Student: The target is the pertussis-like toxin subunit from Salmonella: MKKIVSVSALLITACPLSSWAEWTGDSSIGVVYYSDEVISDFHVGQYHSSAYFCIKTVKKSGEGTPVIACAFEKESTWRPSFNTMLGQARNFYITGQSIRVYVEPNTWIDQSFVKAFSSNALVGLSSCSTTSTGSTECFGPK

The starting minibinder is: SEEYNRKLKGDAAAALAKVKALMAAGAPRVEVKRKLFRIRAQFEFFTDPGAPLPQDVLREIQEALDELN

Folding the sequences together gives this model.
């Protein structure tokens, strides 16, 4: 019997995706970002057995399409940052300051949830400031 | 519930079909593999505790992963 068939099936099933090395700045896995956004809406709840939260952001200029992104506590890929991102999202919602939002699109598969919010996973948040020359600078990886 | 698990199985199958279309369109292998693993993981964590995992969906995901290798 080839060990690959047995061992791979068991190891893949028993080895959760949390073992993947994740970085908010890794565009090679499909992470994208939107700069100069403001959190306009913030929601915290539970869906089935997982806590979750979602944010809606809009361009500070008011132009463009709102970005909606969500995080689930039980989702293993980004779980180590879940509580930190929840706290930071609340802070940026309260201050209303300019931010960069990082998302992994097409993540959530549950269509009832996606219709209510989005398929975007929230994977990072950075503050943004305006330089003396009027440029926007966001503190985070590109 | 059994009804929700059936719905989620359908959602996972639809997501898998989209990933296969991306693969056929030449999307990067690392992105495709990541999406396949993410479908399986969500199916496992959204399913009611103690519900048996559907072996047909798991097999189909594994076959797609094998094709990438």

Tutor: All structures and outcomes discussed here are computed predictions, unverified by experiment.

Student: What does K35L/F37V do? Binder K35 hydrogen-bonds to the backbone of target P105, and F37 rests against target W20.

Tutor: Predicted affinity falls sharply. The binder shifts, L35 only grazes target S28 and I29, and V37 has no lasting partner. Either mutation could be responsible.

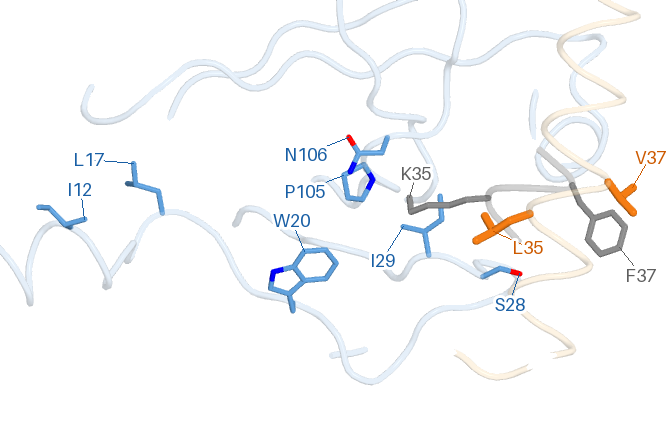
K35L/F37V near target W20 and P105, with old side chains gray, new ones orange and target residues blue. Only one of the repeated predictions is pictured each time, with dashes for its possible hydrogen bonds; some don't hold up in repeat predictions, and the text doesn't count them.

Student: And K7N/I39W? K7 forms a salt bridge with target D110, while I39 lies against target I109.

Tutor: This mutant is a far poorer predicted binder, with no reliable placement. Tryptophan may be too bulky, though the lost charge could also matter.

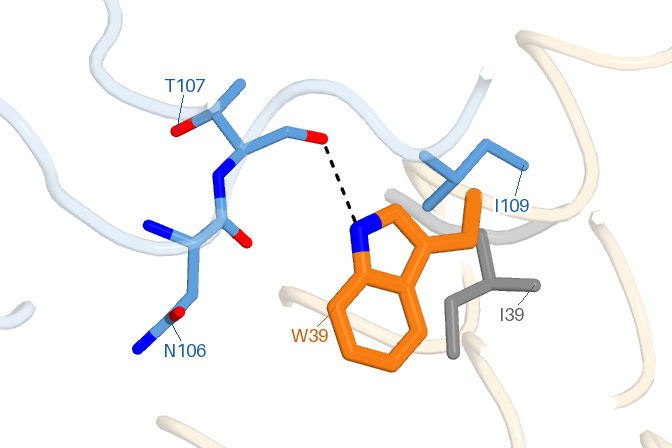
I39W near target N106, T107 and I109.

Student: Y4 touches target H48 and hydrogen-bonds to target D110. What about Y4F?

Tutor: It is inferior by the score. The ring still meets target H48, so the likely cost is the missing hydroxyl and its hydrogen bond.

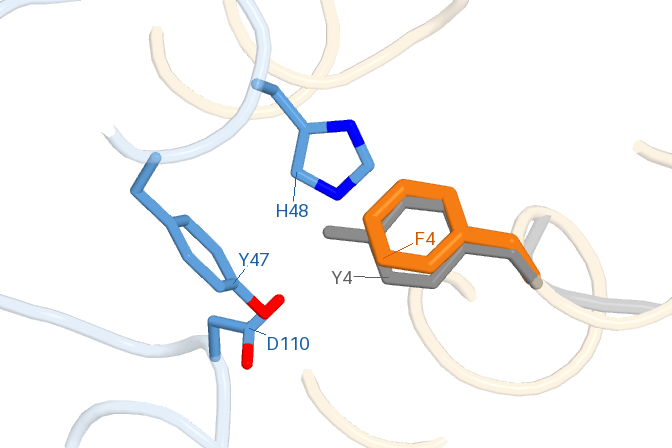
Y4F near target H48 and D110, with the old binder laid onto the new pose.

Student: How does Q42R/F46V fare? Q42 hydrogen-bonds to the target backbone at T107 and I109 and nestles against target W108 and I109. F46 touches target F72.

Tutor: The pair is predicted to destabilize the complex greatly. No dependable pose emerges, so contacts cannot tell us which mutation matters.

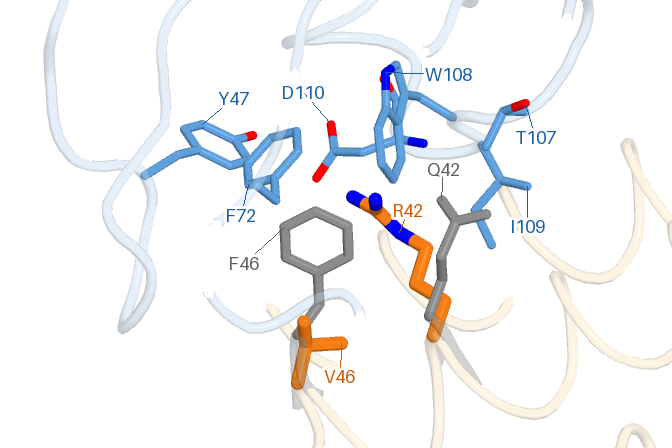
Q42R/F46V laid onto the earlier design's pose, near target F72, T107 and I109.

Student: D11 lies against target Q111 and hydrogen-bonds to its backbone, near the like charge of target D110. What happens with D11E?

Tutor: Predicted affinity falls. E11 keeps both neighbors but loses the hydrogen bond, and binder K7 loses its salt bridge. The longer side chain probably fits less well.

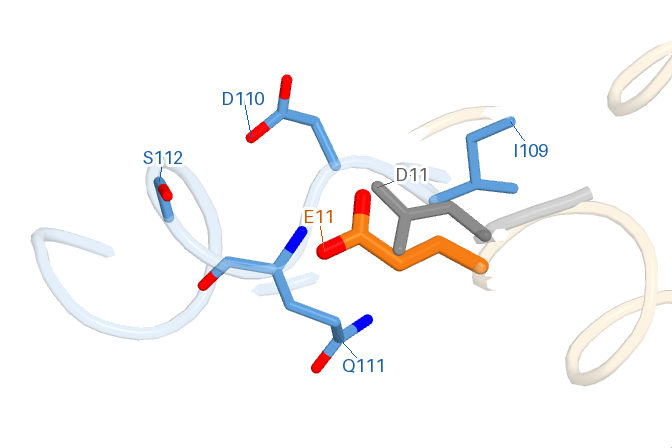
D11E near target D110 and Q111.

Student: And D11K, reversing that charge beside target D110?

Tutor: It is far inferior by the score, and its placement is uncertain. Aspartate's short reach and hydrogen bond seem to matter more than the nearby repulsion.

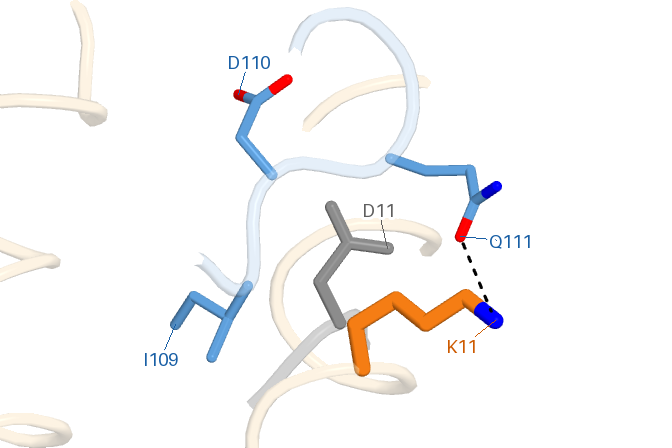
D11K near target I109, D110 and Q111.

Student: What about F37L, replacing the ring that touches target W20?

Tutor: Predicted affinity is about unchanged. L37 makes no persistent contact, suggesting that the ring's contact is dispensable. The mutation is not kept.

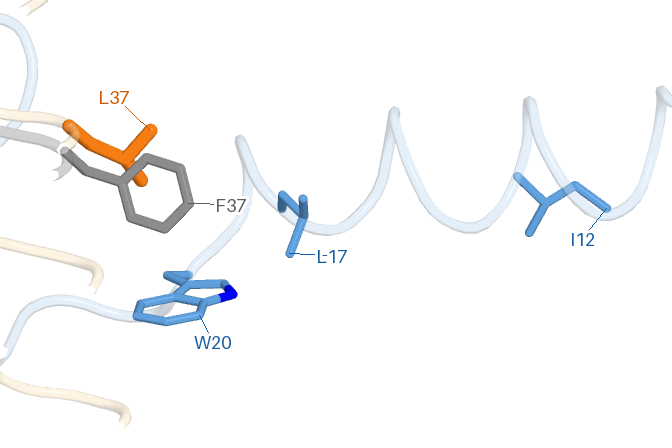
F37L near target I12, L17 and W20.

Student: What does F46V do alone, where the ring meets target F72?

Tutor: It gives a poorer predicted binder. V46 touches target Y47 instead, and binder Y4 loses its bond to target D110. Valine may be too small for this space.

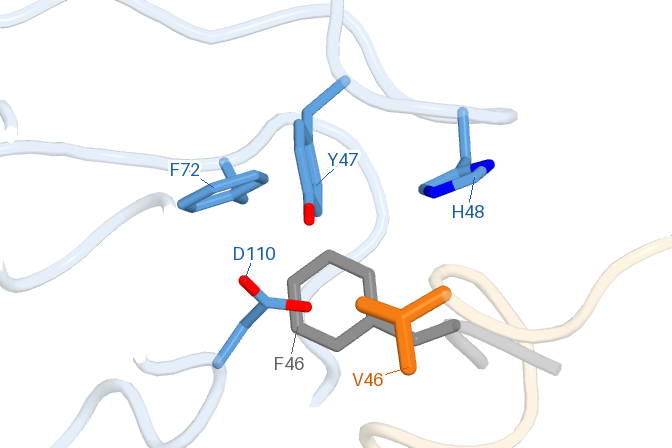
F46V near target Y47 and F72.

Student: And Q42L, replacing the amide that bonds to the target backbone at T107 and I109?

Tutor: Predicted affinity drops steeply, and the model cannot settle on a pose. Leucine's side chain cannot form hydrogen bonds, which suggests that glutamine's bonds anchor the binder.

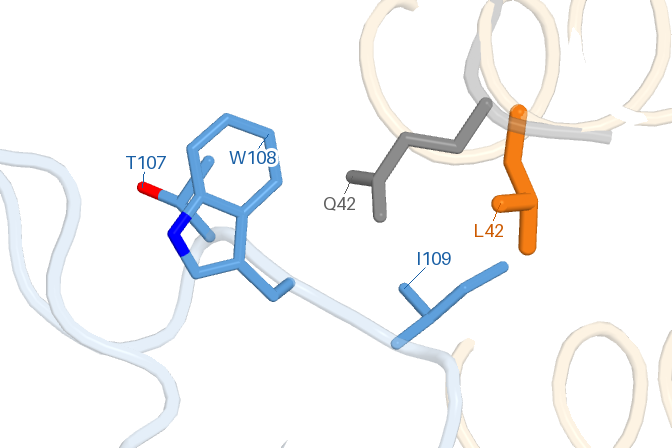
Q42L laid onto the earlier design's pose, near target T107, W108 and I109.

Student: How about F46L, again replacing the ring against target F72?

Tutor: It is predicted to stabilize the complex and replaces the start as the best design so far. L46 fits against target Y47 and I109, while binder F45 gains a backbone hydrogen bond with target S49. Leucine plausibly reaches farther than valine and fits better than a rigid ring.

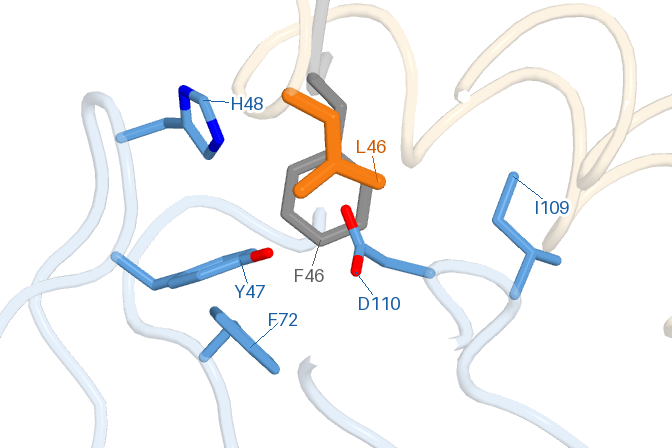
F46L near target Y47, F72 and I109.

Student: With F46L in place, what does E31Y do? E31 only brushes target S28 and I29.

Tutor: Predicted affinity rises, making this the best design so far. Y31 lies on target I29 and G30, and binder R34 and K35 gain hydrogen bonds to the target backbone. The ring probably covers surface that glutamate leaves unused.

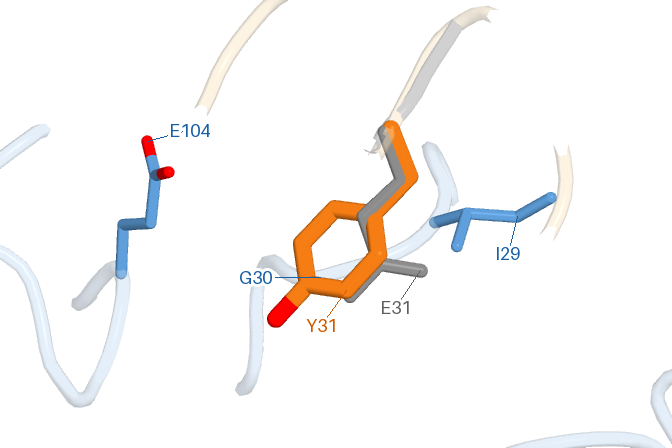
E31Y near target I29 and G30, with the old binder laid onto the new pose.

Student: What about adding D11A/R38E? D11 bonds to target Q111. R38 forms salt bridges with target E75 and E104 and touches target T77, W78 and T107.

Tutor: That makes a much poorer predicted binder. A11 hardly reaches the target, and E38 hydrogen-bonds to target T77 but has neither salt bridge. Repulsion from the target's glutamates and the lost bond at position 11 may both contribute.

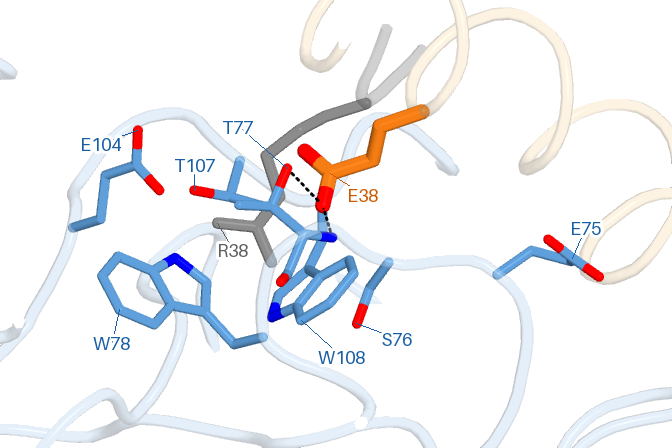
R38E near target E75, T77 and E104.

Student: A12 just grazes target I109. What follows from A12K?

Tutor: It is predicted to destabilize the complex severely. K12 presses against target I109, but the contacts do not explain so large a loss. Crowding or a buried charge is possible.

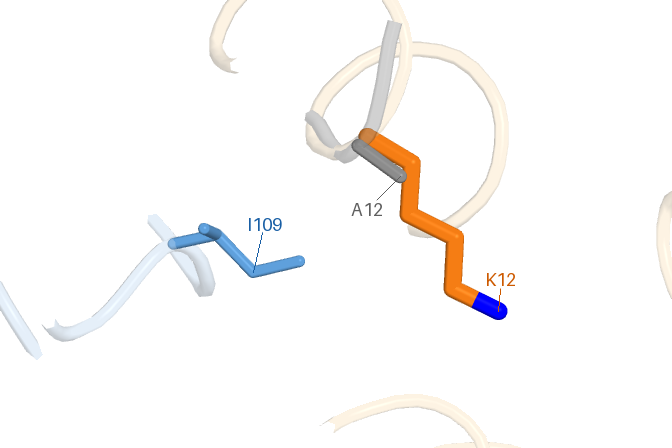
A12K beside target I109.

Student: And F45I? F45 touches target S50, F72, K74 and E75, and its backbone hydrogen-bonds with target S49.

Tutor: The mutant is about level by the score and is not carried forward. I45 keeps all those contacts, so an aromatic ring appears unnecessary.

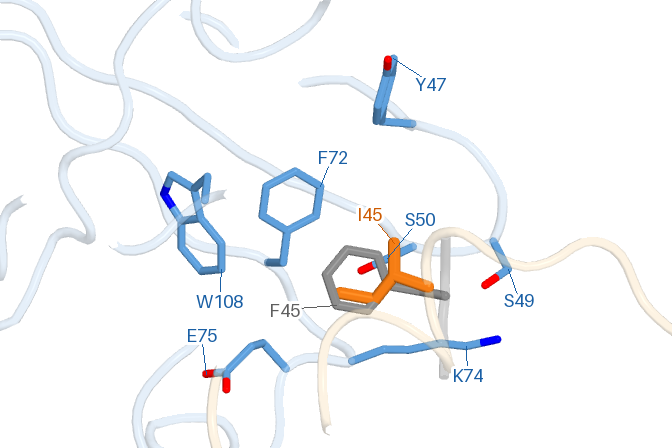
F45I near target S49, S50, F72, K74 and E75.

Student: What does R38Q/F43I do? R38 pairs with target E75 and E104, while F43 scarcely meets target I109.

Tutor: This mutant is superior by the score and becomes the best design so far. Q38 hydrogen-bonds to target T77 and E104, and through its backbone to target S76. I43 has no regular target contact, and binder D48 gains a bond to target H48. Neutral hydrogen bonds may substitute for the salt bridges, but neither mutation can be credited alone.

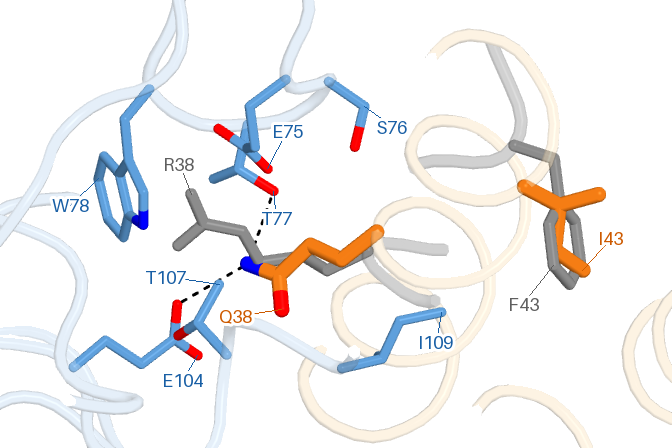
R38Q/F43I near target S76, T77, E104 and I109.

Student: On that background, what about K7E, at the salt bridge with target D110?

Tutor: Predicted affinity hardly moves, and K7 stays. E7 has no stable partner, but binder Y4 regains its bond to target D110, perhaps compensating.

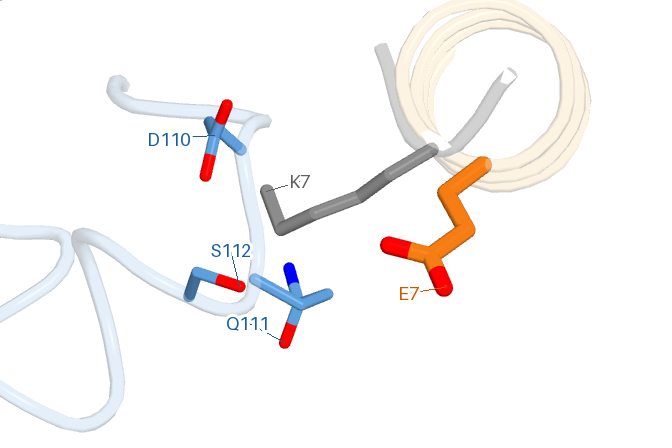
K7E near target D110, Q111 and S112.

Student: A41 sits against target S76. How does A41E compare?

Tutor: It is a comparable predicted binder and is not kept. E41 hydrogen-bonds to the side chain and backbone of target S76 but approaches the negative target E75, so attraction and repulsion may cancel.

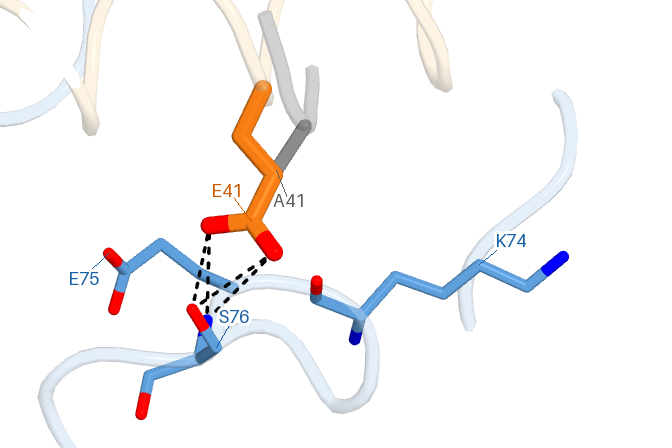
A41E near target E75 and S76.

Student: Which design is best overall?

Tutor: The one carrying E31Y/R38Q/F43I/F46L, a far better predicted binder than the start, with a confidently modelled interface: SEEYNRKLKGDAAAALAKVKALMAAGAPRVYVKRKLFQIRAQIEFLTDPGAPLPQDVLREIQEALDELN

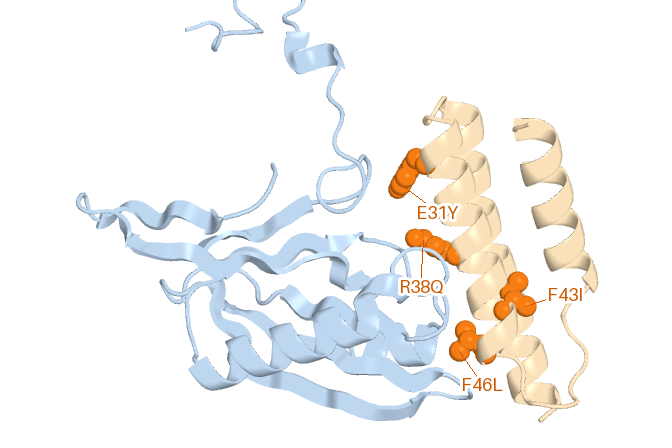
The final complex, with the target pale blue, the binder pale orange and side chains that differ from the start as orange spheres.

Student: What does this target want from a binder?

Tutor: On the binder's second helix, the predictions favor glutamine at 42, bonding to the target backbone at T107 and I109. Nonpolar binder residues A15, I39 and L46 gather around target I109, with leucine preferred over phenylalanine or valine at 46. Tyrosine at 31 covers target I29 and G30. Glutamine at 38, tested only with isoleucine at 43, suits target T77 and E104, while 45 accepts phenylalanine or isoleucine.

On the first helix, they favor tyrosine at 4, aspartate at 11 and a small alanine at 12, whereas the charge at 7 seems to matter little. They argue against lysine at 11 or 12, glutamate at 11 and leucine at 42. Leucine at 35, glutamate at 38 and tryptophan at 39 are also suspect, though each appears only alongside another mutation.